User: Which surface of the target does this nanobody cover? The target is a response regulator from an Anaerolineae bacterium: MSIKLLIIDDDPSITDMLGLVLPTKGFEVFSTNAGEDGLQATQTIDPDVVVLDLMMPGLDGWNLCKKIRSFSEVPILVLSAVIEARSMTRAMEQGANDYLTKPVPLDTLVTRIQHLARQ

The starting nanobody is: QVQLVESGGGLVQAGGSLRLSCAASESLSSFYAMGWFRQAPGPEREFVATIILANDSTYYRNSVKGRFTISRDNAKNTVYLQMNNMKPEDTAVYYCAAVDEDDFNLFNFKLYWGQGTQVTVSS

Predicted structure:
């Protein structure tokens, strides 16, 4: 049984690359490129883990975390280039469970997703 | 300049078969992984299949498992997608993709795409 993973990042190169490689690590990968689509997909797919970016046009990742928490306790891993401590703290307060900064080694990302999926 | 060229698309009846080819302009040993994505009207581009070129490990989207097979021919620098028992839901533009690094730092990779080939499954 593979871990269902939803990736929400407005950069298609990120979602496409992860979609090509992460299945090799035992994930069933779904992706969207907009926060609103990601919110809807969280409900319809019922993923085991959500990986989301913060800086997206329209519905950003901080507000996406808050909206997901209005209906779900799904583990949320933030994967973002934003390194400011205040922004990281805000993400955790809005419901994120873990935070990784880009760039990150694939094995680190995989391990953190697997850890979240066990909870 | 890496080029990926898909071929083999077309019209097929439900239950039929097609084989897609993706010819690379370089040796397949230049890539860590190659695979197929598809894009139908409405939904985002979705993963279909991947092959790890060092060891031929293969992985499939659940909805195609048992129906689709990814394989390669090193002599022709080509990756194939054999699509059997096709369904109308398989209708999409199919894209070949390749990633060049055996270094798993995803954010320093090069990702190459083909131009796409249309596959249409009629009922």
């Amino acid at each position: 049984m593979s871990i269902k993973l939803l990736i929400i990042d407005d950069d298609p190169s990120i979602t496409d690359m992860l979609g090509l490689v992460l299945p090799t690590k035992g994930f069933e990968v779904f992706s969207t490129n907009a926060g609103e689509d990601g919110l809807q997909a969280t409900q319809t797919i019922d993923p085991d883990v959500v990986v989301l970016d913060l800086m997206m046009p329209g519905l950003d990742g901080w507000n996406l975390c808050k909206k997901i928490r209005s209906f779900s306790e799904v583990p949320i891993l933030v994967l973002s280039a934003v390194i400011e401590a205040r922004s990281m703290t805000r993400a955790m307060e809005q419901g994120a469970n873990d935070y990784l900064t880009k760039p990150v080694p694939l094995d680190t990302l995989v391990t953190r997703i697997q850890h979240l999926a066990r909870q | 300049q890496v080029q990926l060229v898909e071929s083999g698309g077309g019209l097929v009846q439900a239950g039929g078969s097609l084989r897609l080819s993706c010819a690379a302009s370089e040796s397949l040993s230049s890539f860590y992984a190659m695979g197929w994505f598809r894009q139908a009207p409405g939904p985002e581009r979705e993963f279909v299949a991947t092959i790890i070129l060092a060891n031929d490990s293969t992985y499939y989207r659940n909805s195609v498992k048992g129906r689709f097979t990814i394989s390669r021919d090193n002599a022709k620098n080509t990756v194939y997608l054999q699509m059997n028992n096709m369904k109308p839901e398989d209708t999409a533009v199919y894209y070949c993709a390749a990633v060049d690094e055996d270094d798993f730092n995803l954010f320093n990779f090069k990702l190459y795409w083909g131009q796409g080939t249309q596959v249409t499954v009629s009922s």

Expert: It covers a largely nonpolar helical face, from target Ile14 to Thr24, and a neighboring patch around Lys102, Pro103 and Leu106. Numbering is sequential along each chain and follows no antibody scheme. All structures and binding effects here are model predictions, with no experiment behind them.

User: What happens in the first trial, Y32E in CDR1?

Expert: Predicted affinity falls. Neither the binder's Tyr32 nor the glutamate holds a steady contact with the target, so the contacts leave this unexplained. The starting sequence remains the working design.

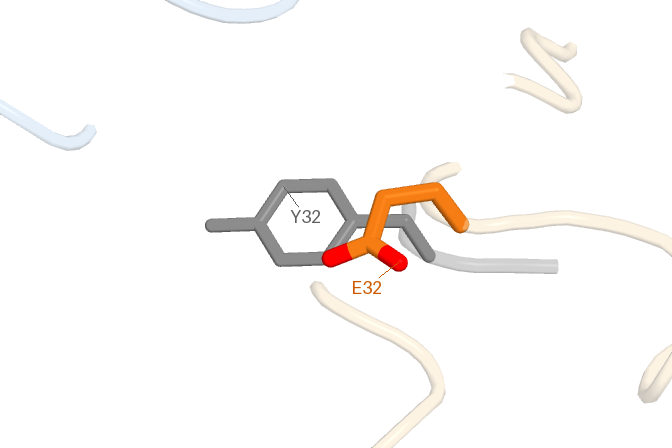
Y32E, with no target residue near enough to draw; close-ups show old side chains in gray, new ones in orange and target residues in blue. In every panel, a dashed line is a polar contact in that particular model; the discussion ignores those that don't recur across predictions.

User: And F107G, in CDR3?

Expert: Predicted affinity is essentially unchanged. The binder's Phe107 rests against target Ile14, Lys102 and Pro103, and glycine gives all of that up. The ring apparently contributes less than its contacts suggest. The mutation is not kept.

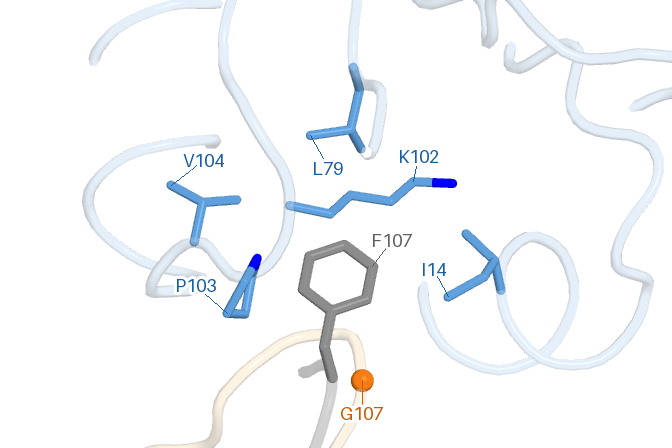
F107G beside target Ile14, Leu79, Lys102, Pro103 and Val104.

User: What does A33V do in CDR1?

Expert: It is predicted to boost binding. The binder's Ala33 only grazes target Leu20, whereas valine sits firmly against it, although binder Val99 loses its own contact with that leucine. The extra methyl groups probably fill a small nonpolar gap. A33V enters the working design.

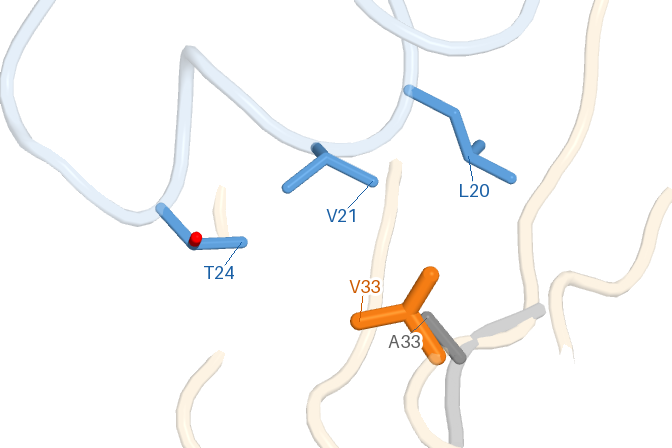
A33V with target Leu20, Val21 and Thr24.

User: How about I52F, F104W, L106E and L111F together?

Expert: Predicted affinity falls sharply, and the variant cannot be placed reliably on the target. In the working design, binder Ile52 meets target Thr24, Phe104 meets Asp107, Leu106 meets Met17 and the target's own Leu106, and Leu111 brushes the helix. A charge in a greasy patch could be costly, as could the larger rings, but this trial cannot separate them.

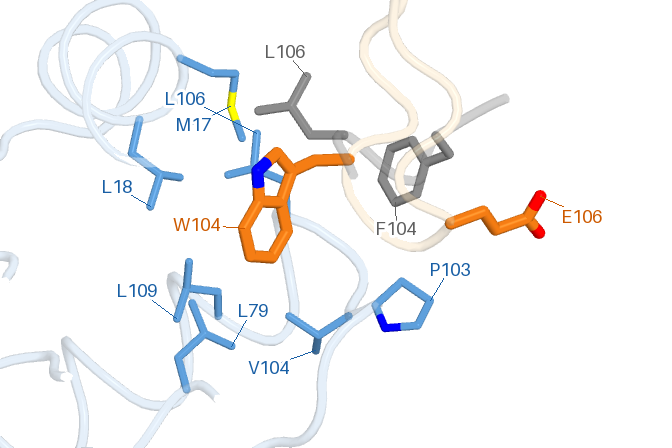
F104W and L106E laid onto the earlier design's pose, with target Met17, Leu18, Leu79, Pro103, Val104, Leu106 and Leu109.

User: What about G35V, at the end of CDR1?

Expert: This is predicted to diminish binding greatly. The binder's Gly35 lies just within reach of target Leu20, and with valine no dependable complex emerges. There may be no room for a branched side chain here.

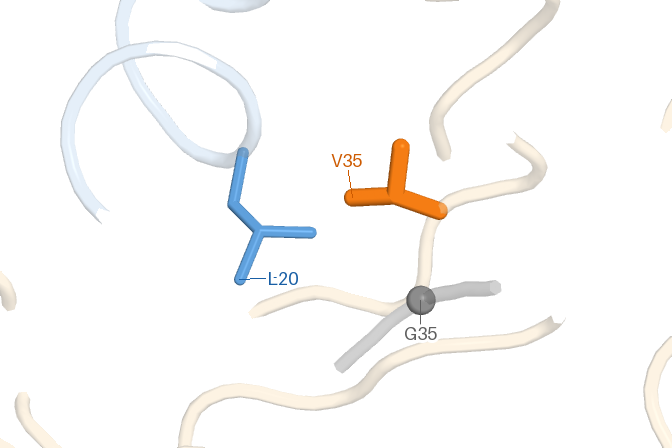
G35V next to target Leu20.

User: Suppose CDR3 takes L106Y, F107S, F109V and L111Y?

Expert: Predicted affinity falls. Binder Tyr106 keeps target Met17 and adds Ile14, Leu18, Leu79, Lys102 and Val104, but leaves target Leu106. Ser107 loses the phenylalanine's contacts, Val109 still meets Met17, and Tyr111 settles against Ser13 and Asp16. New framework contacts with target Ser31, Asp37 and Ala41 suggest that the binder shifts. Touching more residues need not mean fitting better, and the set is dropped.

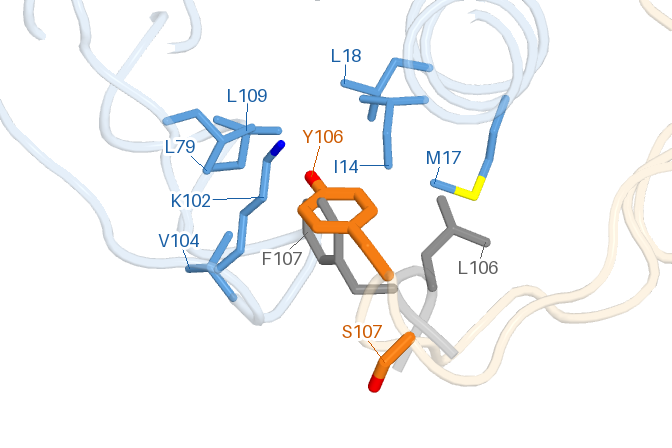
L106Y and F107S, the old binder laid onto the new pose, with target Ile14, Met17, Leu18, Leu79, Lys102, Val104 and Leu109.

User: How does Y59I fare in CDR2?

Expert: It is predicted to diminish binding. Like the binder's Tyr59, isoleucine touches target Pro23 and Thr24, and binder Val99 even regains target Leu20. A flat aromatic ring often stacks well on proline, which may be what isoleucine cannot reproduce.

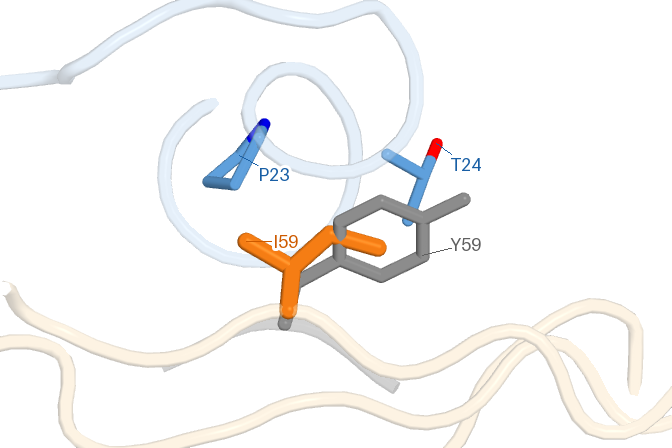
Y59I against target Pro23 and Thr24.

User: What comes of A97L, L106F, F109H and L111F, all in CDR3?

Expert: Together they make predicted affinity fall. Binder Leu97 reaches target Asp16, where alanine only skimmed Leu20. Phe106 keeps Met17 and target Leu106, His109 keeps Met17, and Phe111 presses more closely on Asp16 and Met17. Nonpolar bulk around a charged aspartate may be unfavorable, but no single mutation can be blamed.

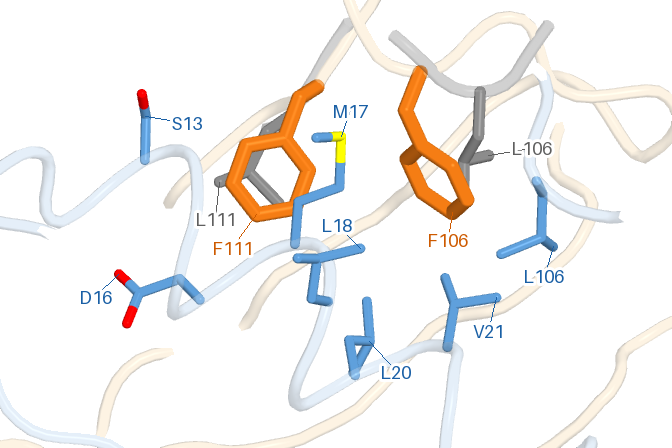
L106F and L111F with target Ser13, Asp16, Met17, Leu18, Leu20, Val21 and Leu106.

User: And Y59L?

Expert: Predicted affinity falls steeply. The binder's Tyr59 covers target Pro23 and Thr24, while the leucine variant finds no convincing position. Both aliphatic replacements fit a preference for the ring, though the contacts do not say why leucine fares worse than isoleucine.

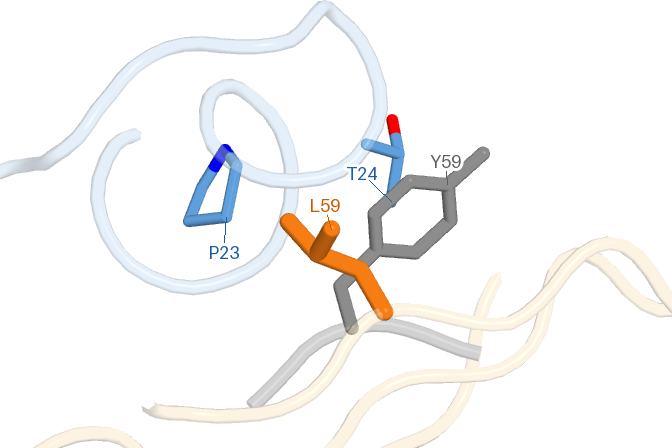
Y59L near target Pro23 and Thr24.

User: What is the effect of D56G in CDR2?

Expert: Predicted affinity rises. Neither the binder's Asp56 nor the glycine has a lasting target contact. Elsewhere, binder Glu44 comes against target Thr32 and near the like-charged Asp37, which hardly explains a gain. Glycine might ease the loop's turn. D56G joins A33V in the working design.

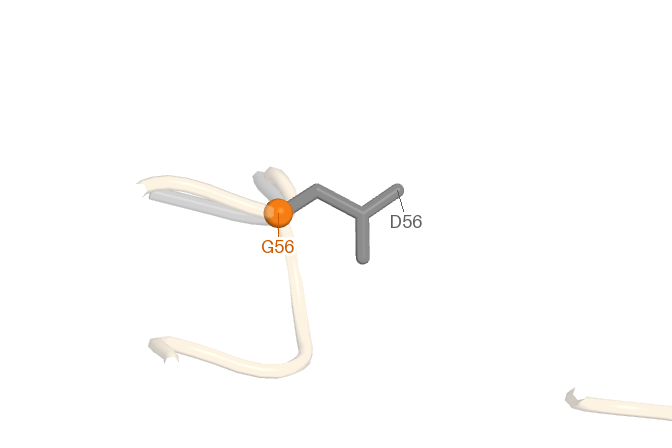
D56G, with no target residue close enough to draw.

User: How does T50Y turn out, also in CDR2?

Expert: The mutation is predicted to diminish binding severely, leaving no trustworthy pose. The binder's Thr50 hydrogen-bonds to the backbone of target Leu20. Tyrosine carries its hydroxyl much farther out, so it probably breaks that bond and crowds the helix.

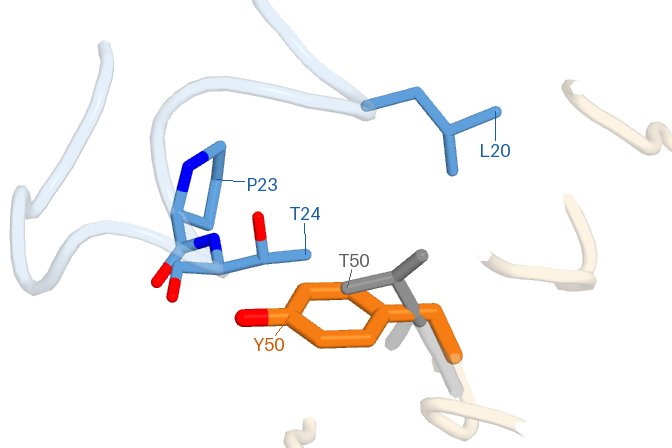
T50Y with target Leu20, Pro23 and Thr24.

User: What about Y32R?

Expert: Predicted affinity falls. The binder's Tyr32 now lightly touches target Val21, Thr24 and Lys25, and arginine brings a positive charge close to that lysine. Repulsion may contribute, but glutamate also fared worse, so losing the tyrosine itself is the simpler inference.

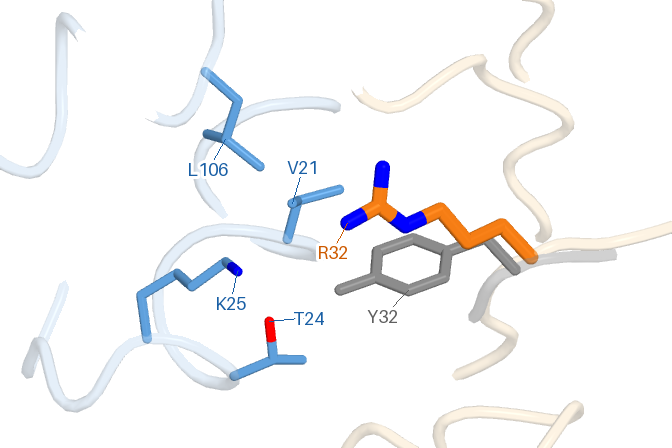
Y32R with target Val21, Thr24, Lys25 and Leu106.

User: What happens with L53I in CDR2 plus F104D, L106I and F107H in CDR3?

Expert: The combination is predicted to boost binding. Binder position 53 stays clear of the target, Asp104 preserves the backbone hydrogen bond to target Leu106, and His107 keeps Lys102 and Pro103. Ile106 gives up Met17 and Leu79 but retains Leu18 and Val104, reaches target Leu106 and adds a backbone hydrogen bond to Val104.

Binder Tyr32, Phe47 and Phe109 also gain contact with target Val21, Leu20 and Leu106, respectively, while binder Glu44 leaves target Thr32 and Asn33. CDR3 may be better seated, though the credit belongs to the set. All four mutations enter the working design.

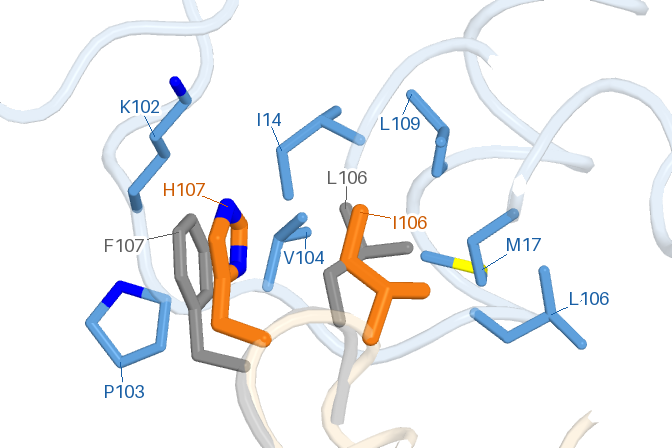
L106I and F107H with target Ile14, Met17, Lys102, Pro103, Val104, Leu106 and Leu109.

User: And V33W, I52S, Y59W and F109V together?

Expert: Predicted affinity falls a long way, and the binder's placement becomes uncertain. Beforehand, binder Val33 touches target Leu20, Ile52 touches Thr24, Tyr59 covers Pro23 and Thr24, and Phe109 meets Met17 and Leu106. The tryptophans may overfill their sites while serine and valine leave gaps, but their separate effects are unknown.

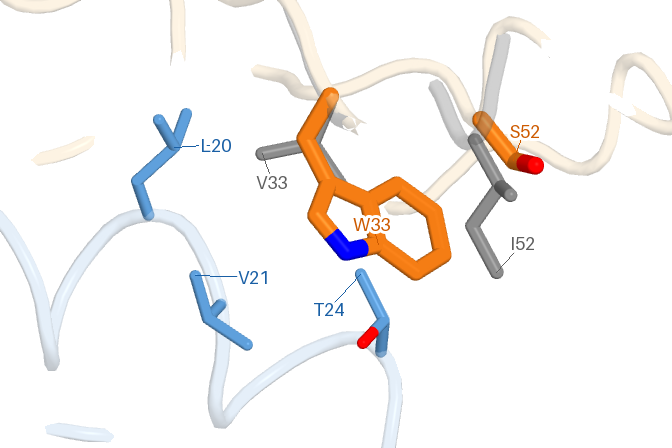
V33W and I52S with target Leu20, Val21 and Thr24.

User: What does Y32E do in the current working design?

Expert: It is predicted to diminish binding. The binder's Tyr32 now lies against target Val21 and Leu106, and glutamate holds neither. Binder Ile106 and His107 pick up target Met17 and Ile14, evidently without compensating. Tyrosine stays.

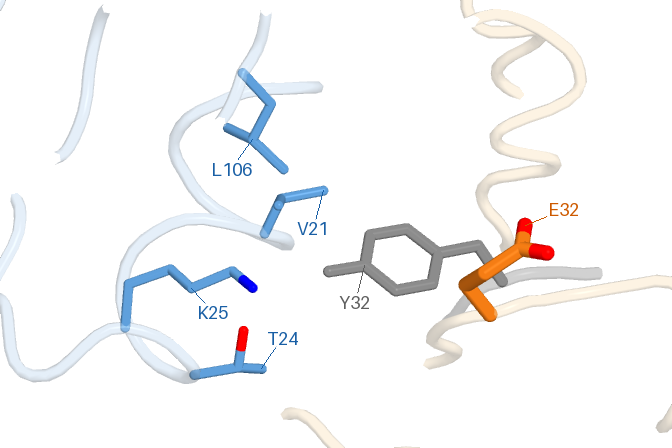
Y32E with target Val21, Thr24, Lys25 and Leu106.

User: Which design comes out best overall, and what does this target want?

Expert: The best carries A33V, L53I, D56G, F104D, L106I and F107H. Its modelled interface is confident, and its predicted affinity is far above that of the start: QVQLVESGGGLVQAGGSLRLSCAASESLSSFYVMGWFRQAPGPEREFVATIIIANGSTYYRNSVKGRFTISRDNAKNTVYLQMNNMKPEDTAVYYCAAVDEDDDNIHNFKLYWGQGTQVTVSS

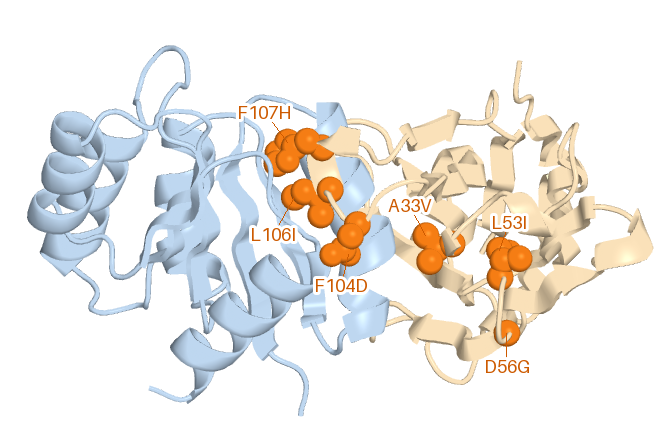
The final complex, with the target in pale blue, the binder in pale orange and side chains that differ from the start as orange spheres.

The predictions favor a snug nonpolar cradle for target Leu20, formed by binder Val33, Phe37, Phe47 and Val99, with Gly35 leaving room and Thr50 bonding to the leucine's backbone. They favor binder Tyr59 over target Pro23 and Thr24, with Ile52 alongside, and Tyr32 against target Val21 and Leu106.

In CDR3, the favored design has hydrophobic Ile106 and Phe109 over the patch formed by target Met17, Leu18, Val104 and Leu106, with hydrogen bonds to the backbone of the last two. Binder position 107 seems tolerant, and glycine is preferred to aspartate at 56. The predictions argue against bulk at binder positions 35 and 50, isoleucine or leucine at 59, and either charge at 32.